# Minibinder mutations against bacterial peptide deformylase

The target was bacterial peptide deformylase: MGRLPIRIYGDEILRKKAEPIDFVNGELHKSRLEKLVEDMLETMYAGDGIGLAANQVGVLERIIVIDLGEAQPGIESGPRCYINPEIVSRAGVDVMEEGCLSFPNIHAEVKRPSEIEVKALDLEGKSLHFQADGLFARVLLHEIDHLDGVLFIDYLSPMKKLLLREQLKELEKRAQMSGGRE

Starting binder: DPFYLYVSKEELYRYFSERFGMTEDEFEEMYEEYKDNEYQMSVIRYAARNNDGAILRRVFAEDSEYFNL

The predicted pose of the binder on its target:
């Protein structure tokens, strides 16, 4: 079934804050979440991404998926899902080039913490608590920002914002041309 | 090749503010980032003096590998 439409920069939903998931009705809720996670993963893989937040597919729930493949030694490849993820501590500084499925053909260097501590739930509602560094930390920070309506372009230097201005305007313009936006 | 041109910091701010809508804080951040790199500053000065914004794109655009996060 699978692929969900990726919301592109200019769509207001990318600026909205996702809501936490409540596991009070676990079994029914779990079945729906499993389907959503499967669809998000298929969408991510089809776009050749290594992370995706539910906001990017029009769902305002605090769910992210990640699959680094073999891109970071020491991190097991394969899909991961994090529900209600929360950064509980940050340390260090790193600069890394970031792209995003919601910003086709746009990328830029972004400065972020190099090490983080994360709490989250898995699909079974089990508590997860771990530390991350490298690319894993980077993708976690990027995806969790999406859940708060924060986009990587928000961190760009003034020169980089200037250089990307026309490309960003084109994305917004295409969103307006494609739909019921005025 | 970069040219040595004198262009005051105030003149640079005026160019970036008027041409690109850069706020004073944004300009100060950019200036601090590049002020000690003679080549990059010469390009910025050239762009301002000659009203040649296209050279900024040619010199400062990134062409790096990246992941879609």

All structures and binding outcomes here were computed, and none was checked by experiment.

## Trial 1: Phe16 to Tyr, Leu69 to Lys

Once Phe16 to Tyr and Leu69 to Lys were introduced, the predicted interaction weakened sharply. No reliable bound structure emerged. The binder's Phe16 had rested against target Leu162, while its terminal Leu69 had nestled among target Ile50, Glu98, Arg138 and His142. Burying a charge there could be costly, though the added hydroxyl at 16 may also have mattered. The starting design remained the running best.

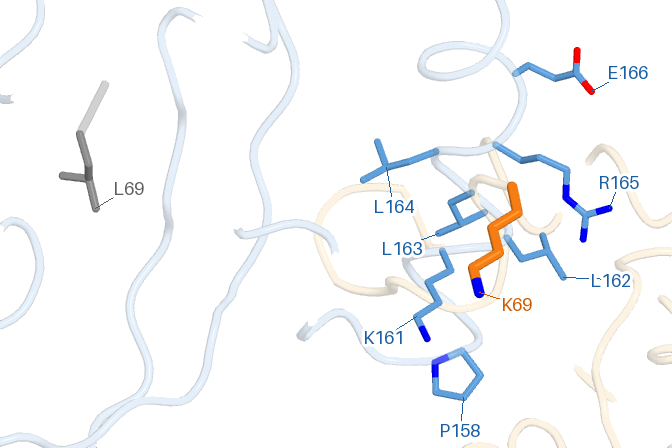
Leu69 to Lys, overlaid on the earlier pose, with target Pro158 and Lys161 through Glu166 (old side chain gray, new orange, target blue). Throughout, dashed lines are the polar contacts of just the one model drawn; the discussion ignores those that don't recur across predictions.

## Trial 2: Ile44 to Met, Glu62 to Asp

With Ile44 to Met and Glu62 to Asp, the modelled interaction was essentially undisturbed. Met44 touched target Met159 as isoleucine had. Asp62 gained a hydrogen bond to the target's Glu109 backbone and kept the salt bridge to Lys160, but still placed a negative charge near Glu97 and Glu109. Neither mutation was kept.

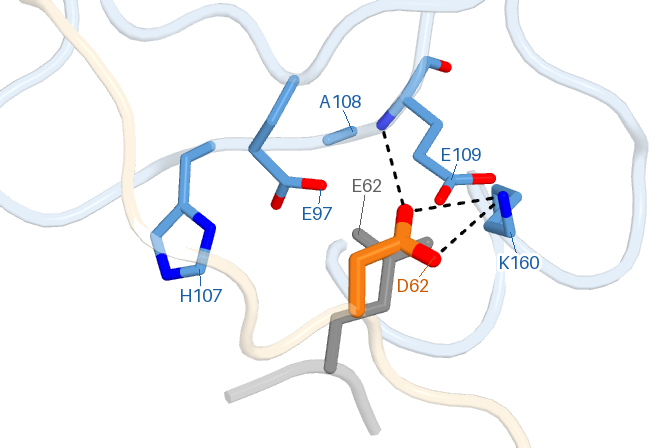
Glu62 to Asp, with target Glu97, Glu109 and Lys160.

## Trial 3: Glu33 to Arg, Leu69 to Lys

Glu33 to Arg with Leu69 to Lys left predicted affinity far lower. The complex could not be modelled reliably, and both were dropped. Glu33 had only grazed target Ser157, so suspicion fell on Lys69, shared with trial 1 though never tested alone.

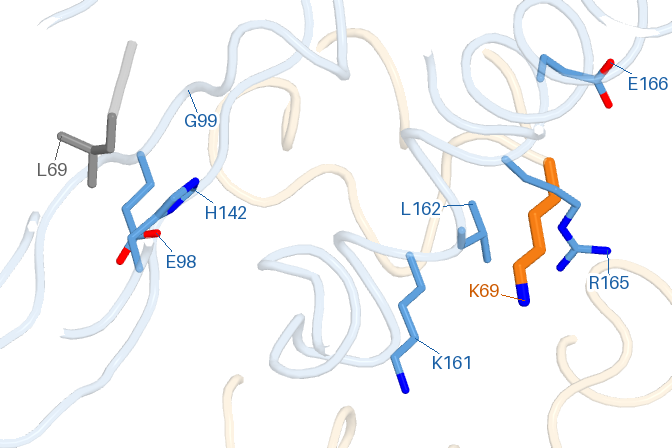
Leu69 to Lys, overlaid on the earlier pose, with target Glu98, His142 and Arg165.

## Trial 4: Leu56 to Asp, Phe60 to Leu

Given Leu56 to Asp and Phe60 to Leu, the binder was expected to bind worse. Its placement became uncertain, and the pair was discarded. In the binder's fourth helix, Phe60 had lain against target Met159, and Leu56 had brushed Met159 and Leu163. A carboxylate and a smaller hydrophobic side chain probably made a poorer cover for this greasy patch.

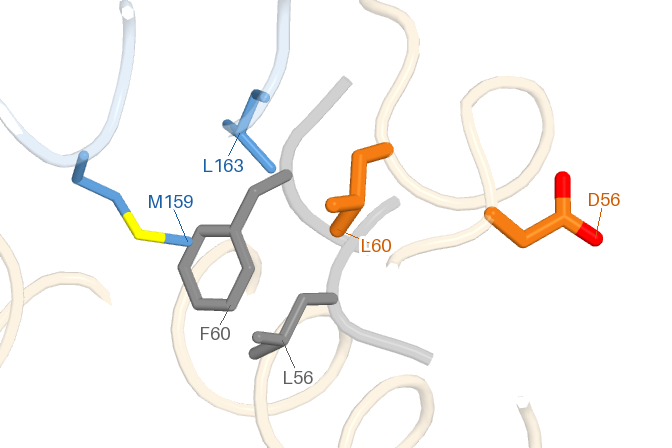
Leu56 to Asp and Phe60 to Leu, with target Met159 and Leu163.

## Trial 5: Arg57 to His

Once Arg57 to His was introduced, the predicted interaction strengthened. Histidine, also in the fourth helix, stayed against target Leu163 but lost arginine's hydrogen bond to that residue's backbone. The contacts did not explain the gain, although a compact, mostly neutral ring may suit a leucine neighbour. This became the running best.

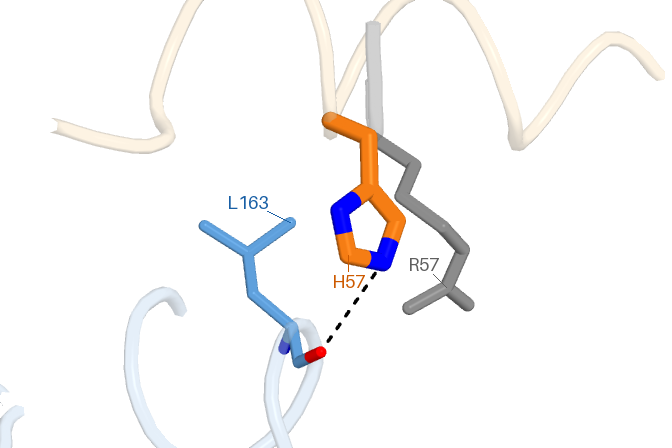
Arg57 to His, with target Leu163.

## Trial 6: Met30 to Ile, Asn68 to Phe

Due to Met30 to Ile and Asn68 to Phe, the computed interaction was badly undermined. No dependable pose remained, and neither was kept. Met30 had contacted target Met159. Asn68, in the binder's tail, had touched target Leu101 and hydrogen-bonded to the backbones of Ile50 and Cys100. A phenyl ring may have been too bulky there, or branched isoleucine may have disturbed the binder's second helix.

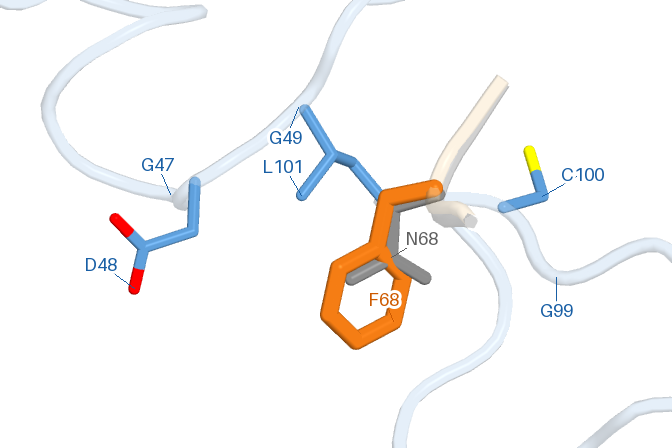
Asn68 to Phe, with target Gly49, Cys100 and Leu101.

## Trial 7: Phe20 to Gln, Glu26 to Asp

Phe20 to Gln with Glu26 to Asp appeared to leave predicted affinity higher. Gln20, in the first helix, preserved the contact with target Leu162 and the backbone hydrogen bond to Arg165. Asp26, in the second, stayed against target Pro158 and added a salt bridge to Lys161. That charge pair was a plausible cause, though it was not isolated. Both joined the running best.

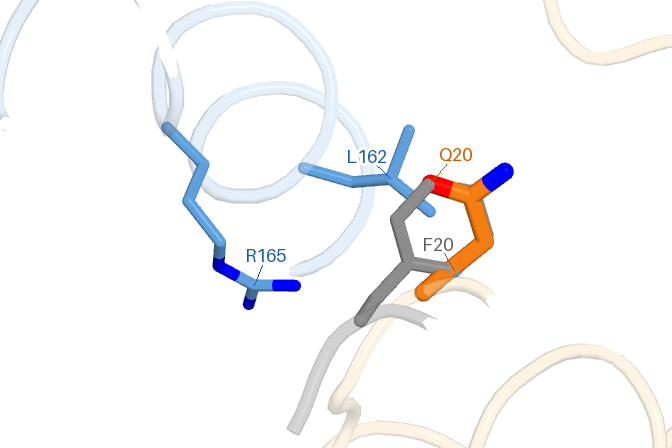
Phe20 to Gln, with target Leu162 and Arg165.

## Trial 8: Glu62 to Ser, Ser64 to Lys

Given Glu62 to Ser and Ser64 to Lys, the binder was predicted to bind better. Glu62 had bridged to target Lys160, but sat close to the like charges of Glu97 and Glu109. Ser62 gave up that bridge and hydrogen-bonded to Glu97. Lys64 kept serine's contact with Glu97 and formed a salt bridge to Glu109. Together they probably turned repulsion into attraction along this acidic surface, and both were carried forward.

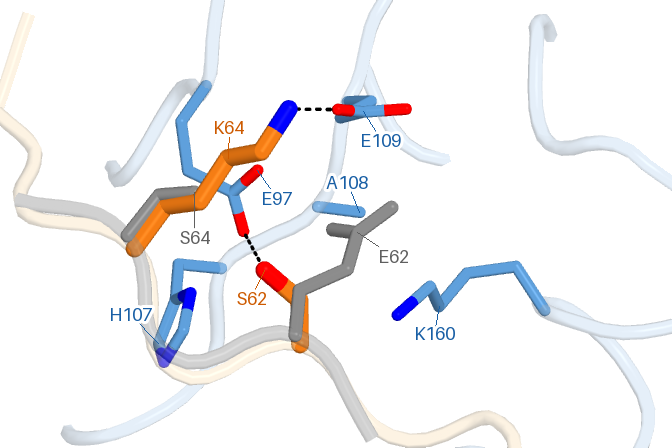
Glu62 to Ser and Ser64 to Lys, with target Glu97, Glu109 and Lys160.

## Trial 9: Asn37 to Asp, Gly53 to Ile

Once Asn37 to Asp and Gly53 to Ile were introduced, the modelled interaction strengthened. Neither original residue had consistently touched the target, and Asp37 still did not. Ile53, however, reached target Leu162 from the fourth helix. The binder's Leu56 settled against Met159, while Gln20 left Leu162 and gained a hydrogen bond to Arg165. Better hydrophobic coverage seemed the likeliest explanation, though an indirect effect of Asp37 remained possible. Both were kept.

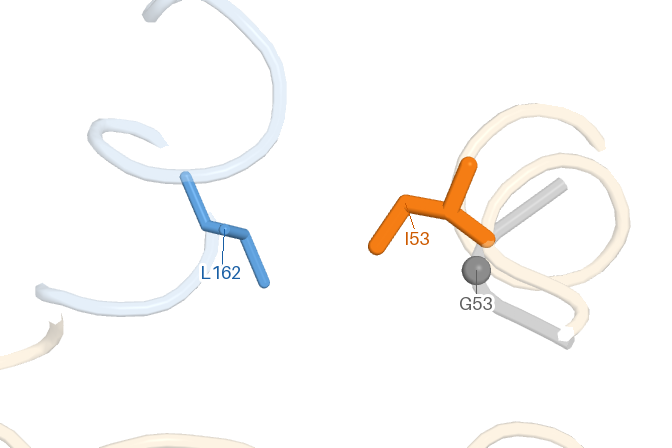
Gly53 to Ile, with target Leu162.

## Trial 10: Asp26 to Gln, Phe60 to Ile

Due to Asp26 to Gln and Phe60 to Ile, the predicted interaction suffered severely. Neutral Gln26 still touched target Pro158 but lost the salt bridge to Lys161. Ile60 contacted Leu163 instead of Met159. As in trial 4, an aliphatic side chain may have been a poor substitute for the ring, but the lost charge pair was equally suspect. The running best stood.

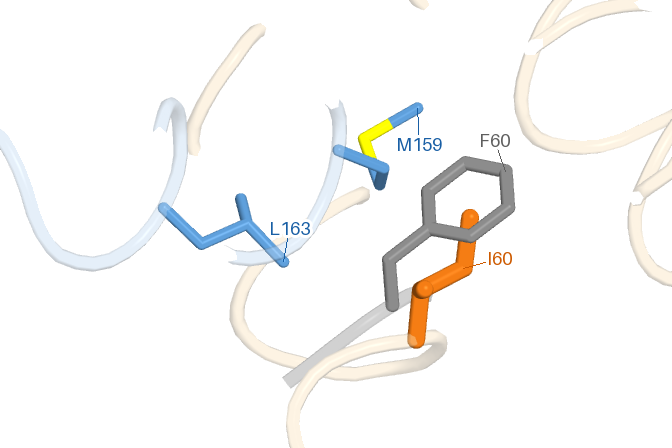
Phe60 to Ile, with target Met159 and Leu163.

## Trial 11: Asp26 to Phe, Leu69 to Asn

Asp26 to Phe with Leu69 to Asn left computed affinity much lower. The binder had no credible placement, and both were rejected. Phe26 could not form a salt bridge with target Lys161, and small, polar asparagine presumably could not replace leucine's packing against Ile50 and His142.

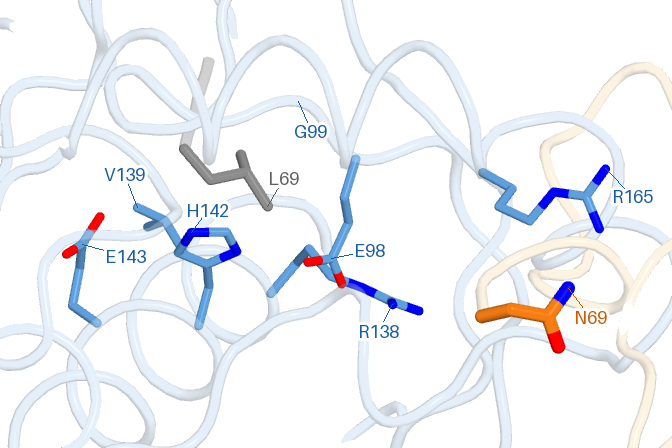
Leu69 to Asn, overlaid on the earlier pose, with target Glu98, Arg138 and His142.

## Trial 12: Asn68 to Val

Given Asn68 to Val, the binder was expected to bind about as well as before. Valine lost the hydrogen bond to target Cys100, but kept the backbone pairing with Ile50, still touched Cys100 and Leu101, and added contact with Gly49. The side-chain hydrogen bond thus looked dispensable, perhaps offset by packing. The running best retained Asn68.

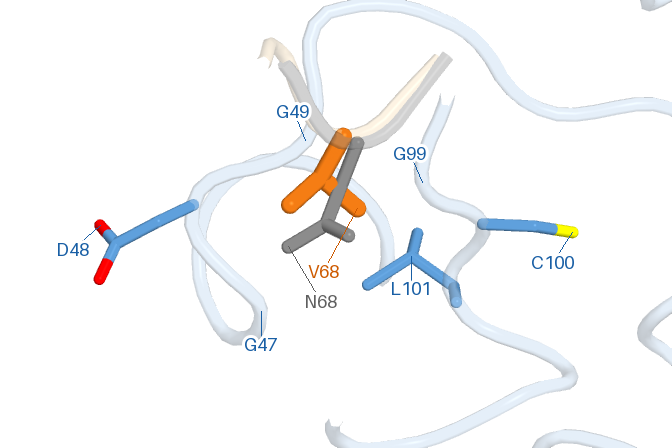
Asn68 to Val, with target Gly49, Cys100 and Leu101.

## Trial 13: Asp26 to Tyr, Leu69 to Ile

Once Asp26 to Tyr and Leu69 to Ile were introduced, the predicted interaction weakened greatly. Tyr26 retained target Pro158 but lost Lys161. Ile69 kept leucine's contacts, including the backbone hydrogen bond to Gly99, and added Val139, while the binder's Tyr66 lost Glu98. The missing salt bridge or isoleucine's different branching could have been responsible. Neither mutation was kept.

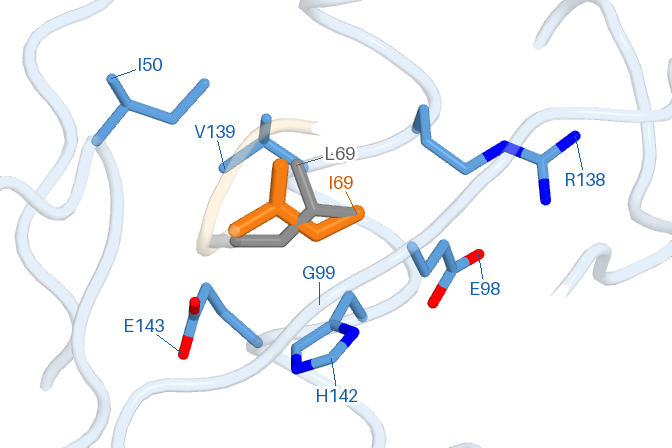
Leu69 to Ile, with target Ile50, Arg138, Val139 and His142.

## Trial 14: Ile44 to His, Asn68 to Asp

Due to Ile44 to His and Asn68 to Asp, the modelled interaction was heavily undermined. No trustworthy complex formed, and the pair was dropped. Histidine brought polarity to a third-helix position facing target Met159. Aspartate matched asparagine's size but could not donate its side-chain hydrogen bond. Since valine had been tolerated at 68, any penalty there more likely came from burying a charge.

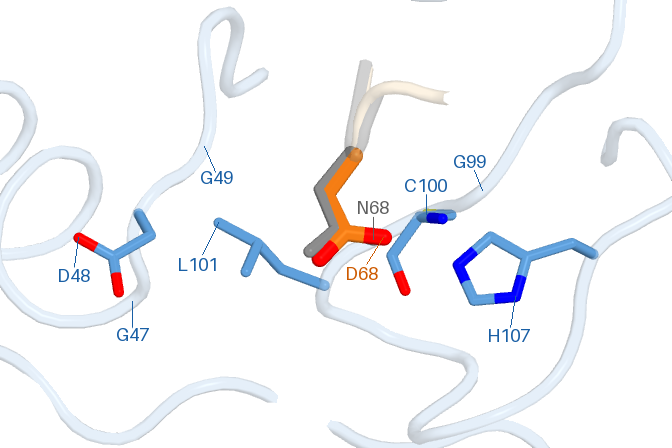
Asn68 to Asp, with target Gly49, Cys100 and Leu101.

## Trial 15: Met30 to Phe, Tyr66 to Ile

Met30 to Phe with Tyr66 to Ile left predicted affinity far lower. Phe30 kept target Met159 and added Pro158. Tyr66 had spanned target Glu97, Glu98, Gly99 and His107, whereas Ile66 reached only His107. The binder's Lys64 also lost its packing against Glu97 and Glu109. This suggested that the broad ring helped seat the tail, although Phe30 could not be cleared. Both were discarded.

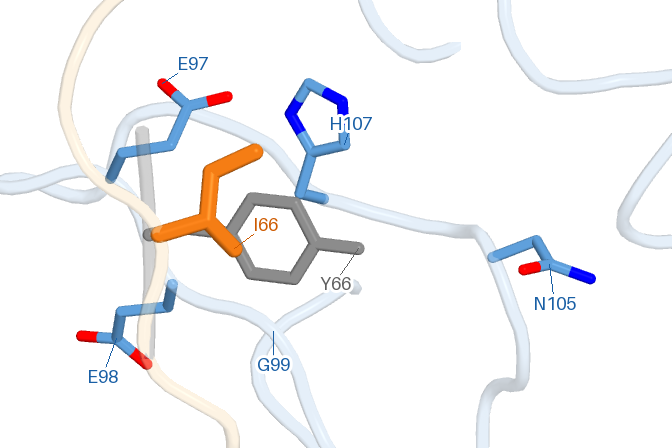
Tyr66 to Ile, with target Glu97, Glu98, Gly99 and His107.

## Trial 16: Asp26 to Val, Leu69 to Phe

Given Asp26 to Val and Leu69 to Phe, the binder was predicted to bind far worse. Val26 still touched target Pro158 but forfeited the Lys161 salt bridge. Phe69 kept the Gly99 hydrogen bond and gained Leu135 and Val139, yet lost Ile50. The larger ring may have fitted poorly, but the two effects could not be separated. Neither was kept.

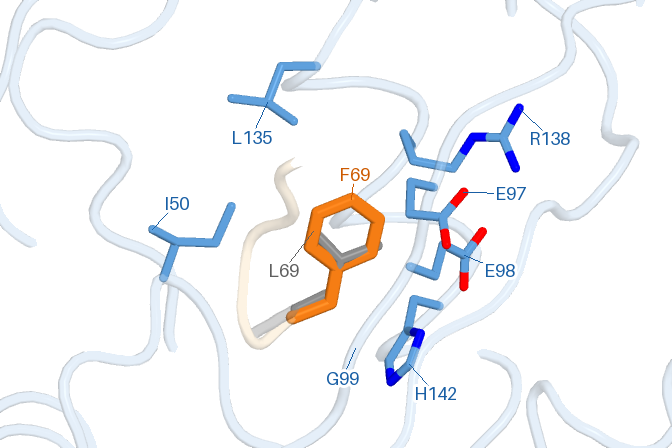
Leu69 to Phe, with target Ile50, Leu135, Arg138 and His142.

## The final design

The overall best came from trial 9, with a confidently modelled interface and far better predicted binding than the start. It carried Phe20 to Gln, Glu26 to Asp, Asn37 to Asp, Gly53 to Ile, Arg57 to His, Glu62 to Ser and Ser64 to Lys.

Final sequence: DPFYLYVSKEELYRYFSERQGMTEDDFEEMYEEYKDDEYQMSVIRYAARNNDIAILHRVFASDKEYFNL

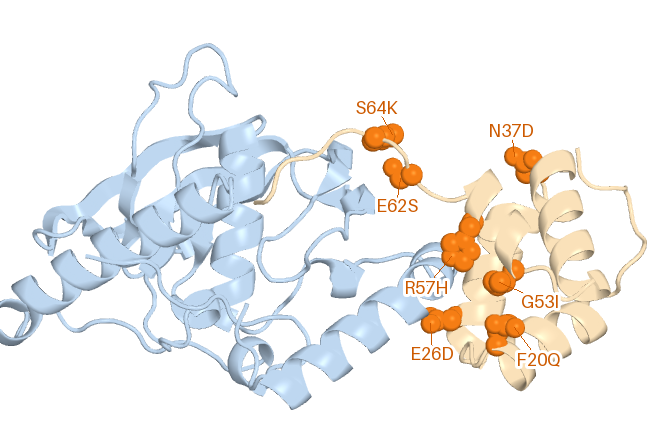
The final complex, with the target pale blue, the binder pale orange and mutated side chains as orange spheres.

## What the target wanted from a binder

The predictions favored preserving the binder's tail, with Phe67 and Leu69 hydrogen-bonded through their backbones to target Gly99, and residue 68 to Ile50. They favored aromatic Tyr66, a small neutral residue at 68, and leucine at 69. Phe67, against target Ile50, Ala71 and Leu135, was never varied.

Over target Met159, Leu162 and Leu163, they favored mostly hydrophobic cover from the binder's Phe16, Met30, Ile44, Ile53, Leu56 and Phe60, together with His57. At the edges they favored complementary polar groups: binder Asp26 opposite target Lys161, Gln20 beside Arg165, and Ser62 and Lys64 facing Glu97 and Glu109.

The changes to avoid were charge or bulk at 68, replacing Leu69 or Asp26, losing the rings at 60 or 66, and adding polar groups against Met159. Those cautions all came from paired mutations, and every replacement of Asp26 came with a change at 60 or 69, so their individual costs remained uncertain.